Target, a bacterial four helix bundle protein (residues unprefixed): MAQKPTPKIKSFKDLQIWRKSVKVVEDIYVATRTFPKEELYGLTSQMRRSAVSVPSNISEGFARFHNKEYRQFLYMSLGSCAELSTQIIIASRLKYINNAKADILLYNIDEVSKMTMGLIKKLNTND

Starting antibody Fv (heavy chain H: and light chain L:, each numbered sequentially): VH: EVQLQQSGGELAKPGASVKMSCKSSGYTKSTALIHWAKQAAGAGLEWIGYINMDDGDTAYNAAFKGKATLAADKSSSTAYMAAAALTSEDSAVYYCARFVIRPHSYWGQGTTLTVSS VL: DVLMTQAPLTLPVSLGDQASISCRSSQAFDADDGFYTLEWYLQKPGQSPALLIYKVSDRASGVPDRFSGSGSGTDFTLKISRVEAEDLGVYYCFQIYDDTFTFGGGTKLEIK

All structures and outcomes here are computed predictions, and none has been tested by experiment.

## Variant 1: L:G34P

L:Gly34, in CDR-L1, only grazes Lys23, Asp27 and Ile104. For the complex with the target, L:G34P is predicted to enhance affinity.

The proline rests against Asp27 and Val30, while the backbone hydrogen bond from L:Asp32 to Lys23 disappears. Its ring adds nonpolar surface and restricts the backbone, which probably outweighs the lost bond. This variant becomes the baseline.

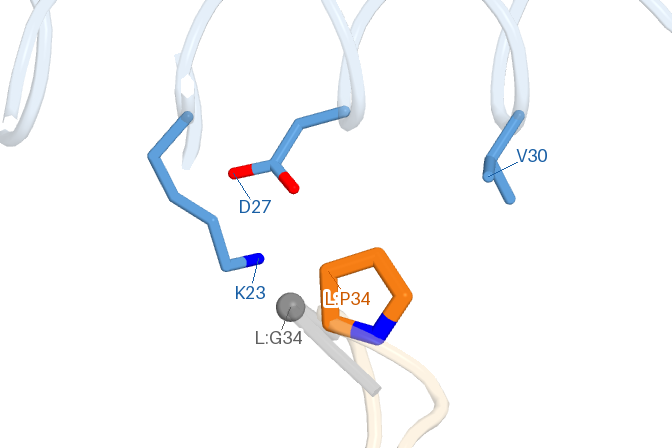
L:G34P beside Lys23, Asp27 and Val30, with the old side chain gray, the new one orange and target residues blue. The close-ups each come from a single predicted structure, whose polar contacts are dashed; a bond that most other predictions lack is treated as absent in the text.

## Variant 2: H:L33H/L:F35W

H:Leu33, in CDR-H1, lies against Asn99 and Asp103. L:Phe35, in CDR-L1, sits among Val30, Ala31, Lys101, Ile104 and Leu105. Under these substitutions, the interface is expected to become much weaker.

The complex cannot be modelled reliably, so the new contacts are unknown. Histidine is more polar than leucine and tryptophan bulkier than phenylalanine, and either could be responsible. The baseline stays.

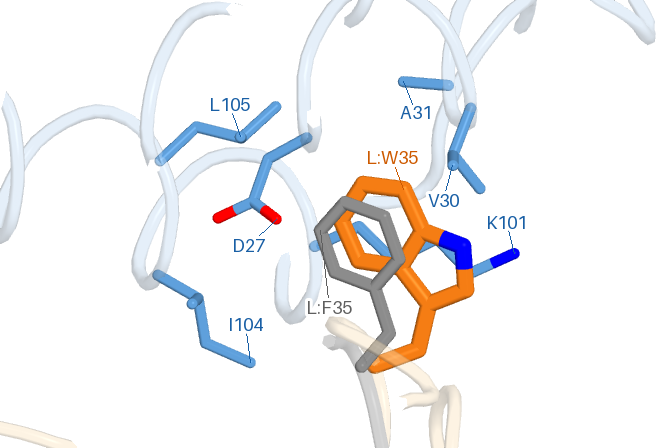
L:F35W with Asp27, Val30, Ala31, Lys101, Ile104 and Leu105.

## Variant 3: H:H104K/L:D33N

Neither H:His104 in CDR-H3 nor L:Asp33 in CDR-L1 has a lasting contact with the target. With both substitutions, the modelled complex holds about as well as before.

The new lysine and asparagine also stay clear of the target, which may be why the shift toward positive charge matters little. Neither is kept.

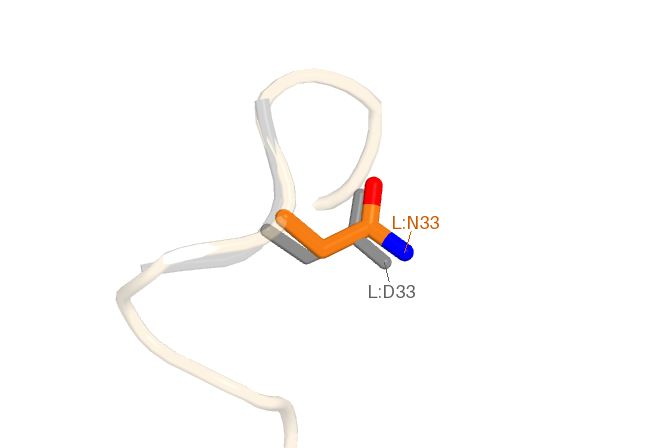
L:D33N, with no target residue near enough to draw.

## Variant 4: H:V100L

H:Val100, in CDR-H3, just brushes Tyr107. Of the baseline and the H:V100L variant, neither is predicted to be the better binder.

The longer leucine reaches Ile104. This is a sensible nonpolar pairing, but it brings no clear benefit in this setting, and valine is retained.

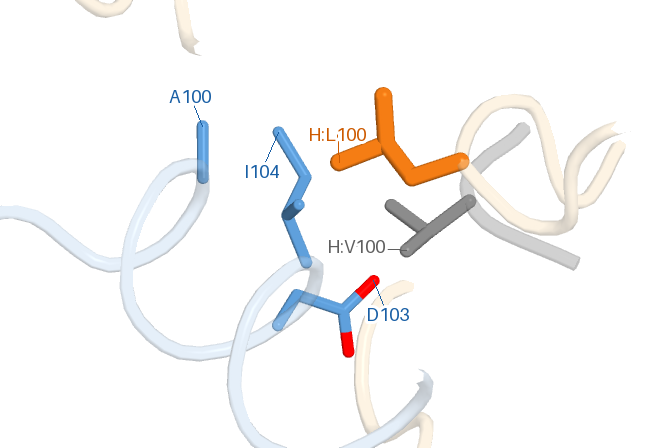
H:V100L near Ala100, Asp103 and Ile104.

## Variant 5: L:F35W

L:Phe35 occupies the largely nonpolar patch formed by Val30, Ala31, Lys101, Ile104 and Leu105. On its own, L:F35W is computed to reduce affinity.

Tryptophan touches the same residues, but CDR-H1 contacts rearrange. H:Lys29 replaces H:Ser30 against Asp110, and H:Thr31 meets Ala102 and hydrogen bonds to Asp103 in place of the H:Ala32 backbone. The larger ring may fit only by shifting the whole Fv. The baseline keeps phenylalanine.

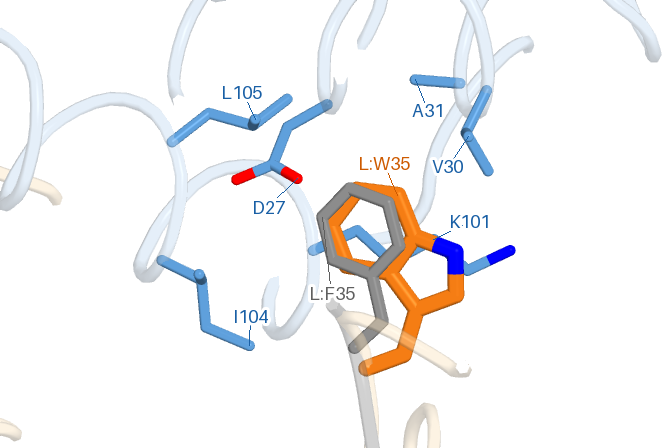
L:F35W among Asp27, Val30, Ala31, Lys101, Ile104 and Leu105.

## Variant 6: L:F35I

Here isoleucine replaces the L:Phe35 ring, which spans Val30, Ala31, Lys101, Ile104 and Leu105. Under L:F35I, the predicted interface becomes weaker.

Isoleucine reaches only Lys101, and L:Pro34 loses Val30. A new salt bridge from L:Asp33 to Lys101 and a contact between H:Thr31 and Asp103 do not compensate. Hydrophobicity alone seems insufficient without the ring's breadth, and the substitution is dropped.

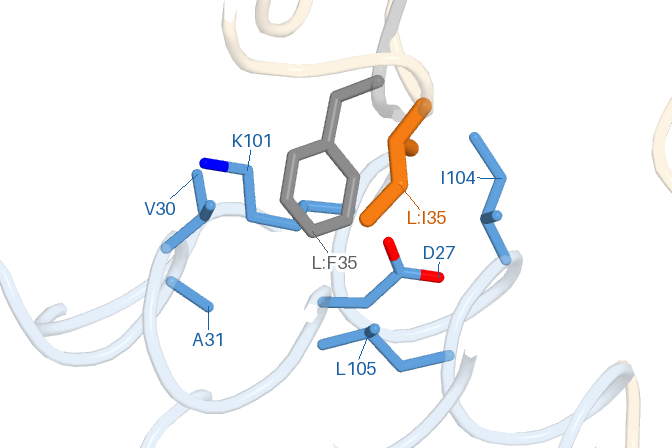
L:F35I with Asp27, Val30, Ala31, Lys101, Ile104 and Leu105.

## Variant 7: H:H104K/L:I96F

H:His104 and the CDR-L3 residue L:Ile96 both lack a consistent target contact. Owing to this pair of substitutions, the complex is predicted to strengthen.

L:Phe96 settles against Ala100 and Ile104, and H:Arg102 gains a salt bridge to Asp103. H:Lys104 still makes no stable contact. An aromatic ring covering nonpolar helix surface is the likelier explanation, though neither substitution is tested alone. Both enter the baseline.

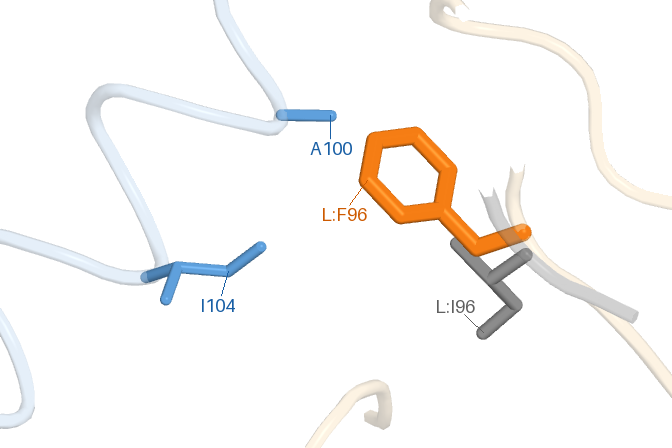
L:I96F next to Ala100 and Ile104.

## Variant 8: L:F35L/L:F101V

L:Phe35 still covers the patch around Val30 and Ile104, while L:Phe101, in CDR-L3, only skims Ala100. Between the baseline and this variant, the baseline is by far the better predicted binder.

No dependable binding geometry emerges. Losing the ring at L:35 is a plausible cause, but L:Phe101 could also support the neighboring loops, and the effects cannot be separated. Both phenylalanines remain.

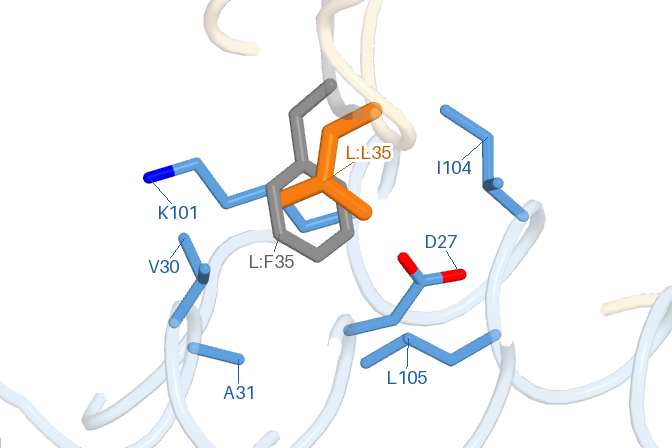
L:F35L with Asp27, Val30, Ala31, Lys101, Ile104 and Leu105.

## Variant 9: L:F35V

Valine now takes the place of L:Phe35 against Val30, Ala31, Lys101, Ile104 and Leu105. L:F35V is expected to reduce affinity sharply.

Valine retains only Lys101 and Ile104, and H:Val100 loses the contact it has with Ile104 in the current baseline. The short side chain probably leaves much of the patch uncovered. With tryptophan and isoleucine also falling short, both size and shape appear to matter. The baseline is unchanged.

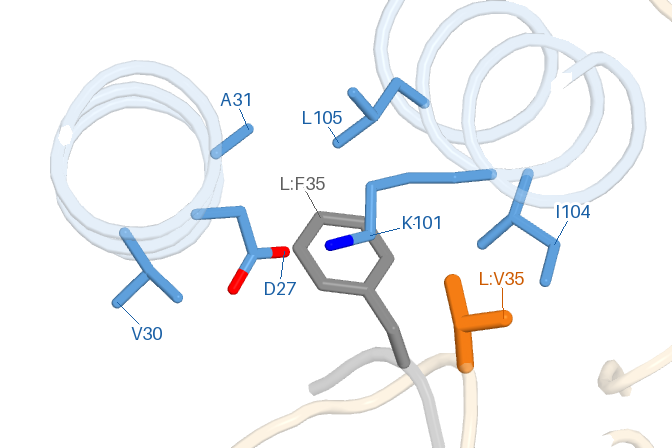
L:F35V with Asp27, Val30, Ala31, Lys101, Ile104 and Leu105.

## Variant 10: H:L33R

H:Leu33 contacts the polar residues Asn99 and Asp103. Under H:L33R, the modelled interface becomes far weaker.

Arginine lies against Ala100 and Asp103 without forming a salt bridge. H:Tyr50 and H:Asn52 both let go of Asn99, and H:Ser30 leaves Asp110. In exchange, H:Val100 touches Tyr107 and L:Asp98 hydrogen bonds to Asn98. Despite a charge that complements Asp103, the long side chain seems to disrupt the arrangement around Asn99. Leucine stays.

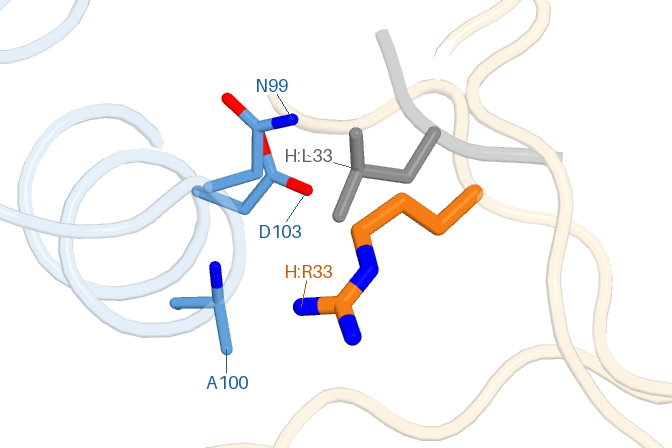
H:L33R beside Asn99, Ala100 and Asp103.

## Variant 11: H:S30R

H:Ser30, in CDR-H1, sits against Tyr107 and Asp110. With H:S30R, the complex is predicted to remain about as stable as before.

Arginine contacts Ile89 instead and does not pair with Asp110. The position apparently has room for a long side chain, with one contact traded for another. The substitution is not carried forward.

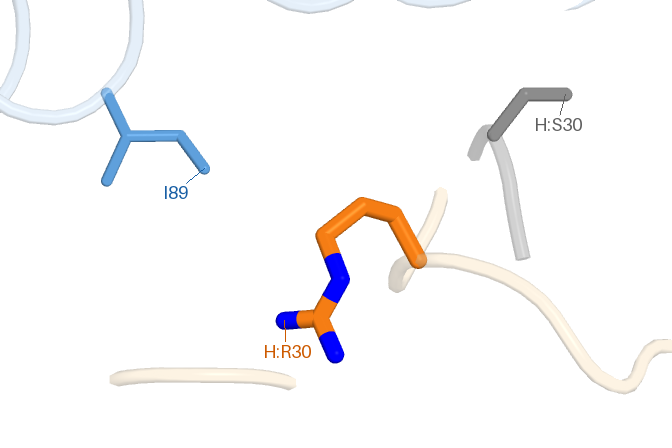
H:S30R near Ile89, with the previous binder superimposed on the new pose.

## Variant 12: H:L33V/H:I101V

H:Leu33 touches Asn99 and Asp103, and H:Ile101, in CDR-H3, touches Ile104. Of the two designs, the baseline is computed to bind much better than the variant.

H:Val33 keeps only Asn99, and H:Val101 has no persistent contact. H:Ser30 loses Tyr107 and Asp110. H:Arg102 gives up its salt bridge to Asp103 and gains a backbone hydrogen bond with Tyr107, while H:Thr31 moves against Asp103 and hydrogen bonds to it. Shortening both side chains probably loosens the packing, though their separate costs are unknown. Neither is kept.

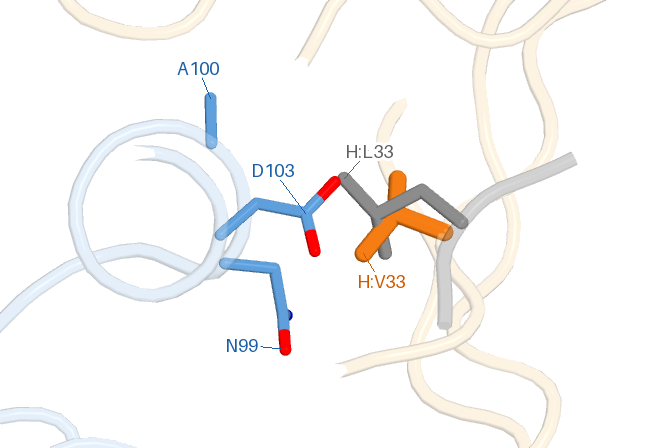
H:L33V beside Asn99, Ala100 and Asp103.

## Variant 13: H:L33D/L:F101I

This variant replaces H:Leu33, next to Asn99 and Asp103, and L:Phe101, in marginal contact with Ala100. The pair is predicted to reduce affinity greatly.

The placement of the Fv is too uncertain to assign contacts. Aspartate could be repelled by Asp103, but arginine also fares poorly here, suggesting that leucine's nonpolar fit matters more than charge. L:F101I may contribute too. The baseline stands.

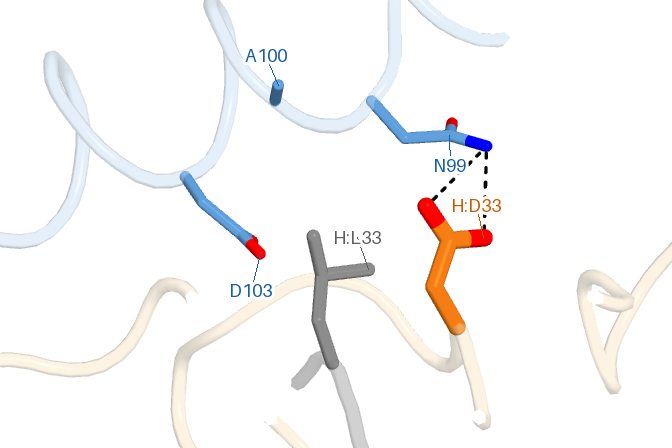
H:L33D with Asn99, Ala100 and Asp103.

## Variant 14: H:V100L

H:Val100 now contacts Ile104, in a baseline that includes H:H104K/L:I96F. Under H:V100L, the interface is expected to become stronger.

Leucine also lies against Ile104, so the contacts alone do not explain the gain, or the contrast with variant 4. Possibly the larger side chain fits more snugly once L:Phe96 borders the same target residue. This variant becomes the baseline.

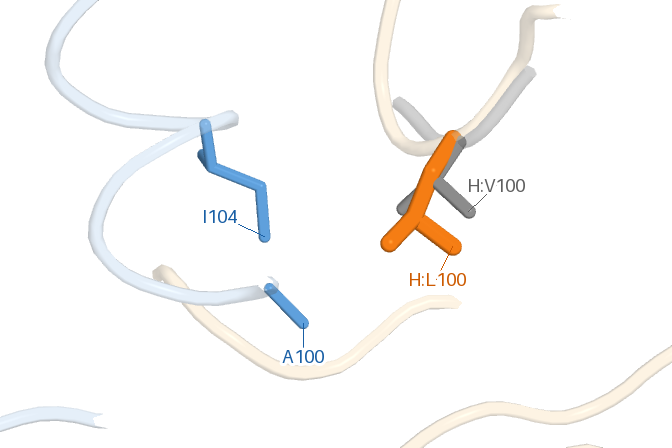
H:V100L next to Ala100 and Ile104.

## Variant 15: H:N52D

H:Asn52, in CDR-H2, hydrogen bonds to Asn99. Owing to H:N52D, the computed complex weakens.

Aspartate preserves that bond, but H:Asp57 loses its own to Asn99, and L:Phe35 loses Val30. H:Tyr50 gains contact with Ala100 and a hydrogen bond to its backbone, and H:Thr31 bonds to Asp103. Aspartate lacks the amide's hydrogen bond donor and adds negative charge near H:Asp57, either of which may unsettle the network. Asparagine is retained.

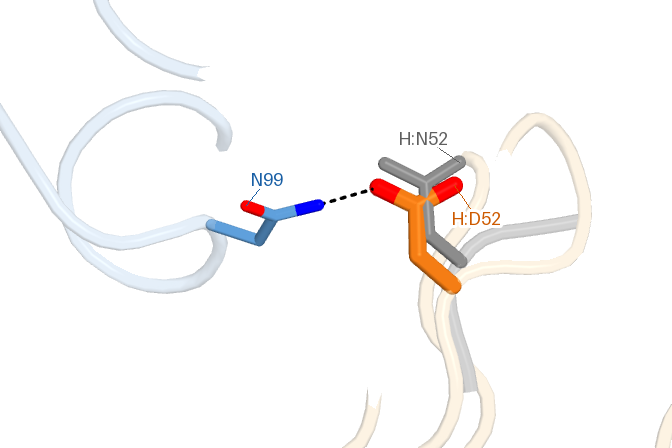
H:N52D beside Asn99.

## Final design and target preferences

The best design is variant 14, which carries H:V100L/H:H104K/L:G34P/L:I96F. It is predicted to bind far better than the starting Fv, and its interface is modelled with confidence.

Final sequence: VH: EVQLQQSGGELAKPGASVKMSCKSSGYTKSTALIHWAKQAAGAGLEWIGYINMDDGDTAYNAAFKGKATLAADKSSSTAYMAAAALTSEDSAVYYCARFLIRPKSYWGQGTTLTVSS VL: DVLMTQAPLTLPVSLGDQASISCRSSQAFDADDPFYTLEWYLQKPGQSPALLIYKVSDRASGVPDRFSGSGSGTDFTLKISRVEAEDLGVYYCFQFYDDTFTFGGGTKLEIK

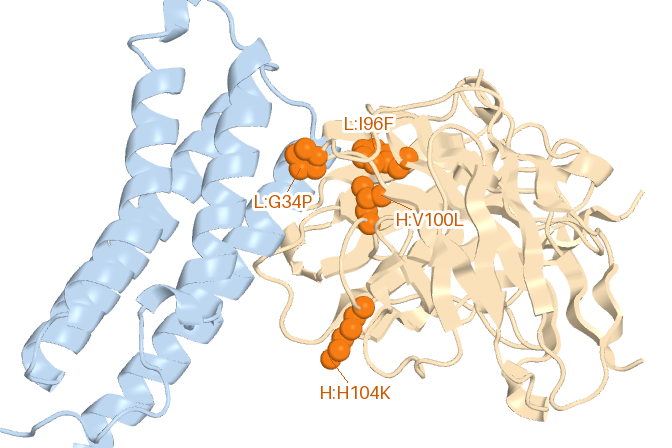
The whole final complex, with the target pale blue, the binder pale orange and side chains that differ from the start as orange spheres.

The predictions favor close nonpolar packing around Ile104, supplied by L:Phe35, L:Phe96, H:Leu100 and H:Ile101. Phenylalanine at L:35 does better than the larger and smaller residues tried, and proline at L:34 extends the coverage to Asp27 and Val30. The benefit of leucine at H:100 depends on its surroundings.

Around Asn99, they favor leucine at H:33 and a neutral amide at H:52, supported by H:Tyr50 and H:Asp57. The final model also has salt bridges from H:Asp57 to Lys95 and from H:Arg102 to Asp103, with H:Thr31, H:Arg102 and H:Pro103 against Tyr107, although these positions are never varied. H:30, L:33 and H:104 appear tolerant of the substitutions tried.

The predictions argue against resizing L:Phe35, placing charge at H:33 or H:52, and shortening H:Leu33 and H:Ile101 together. Replacing L:Phe101 also calls for caution, though it is only ever changed alongside another sensitive position.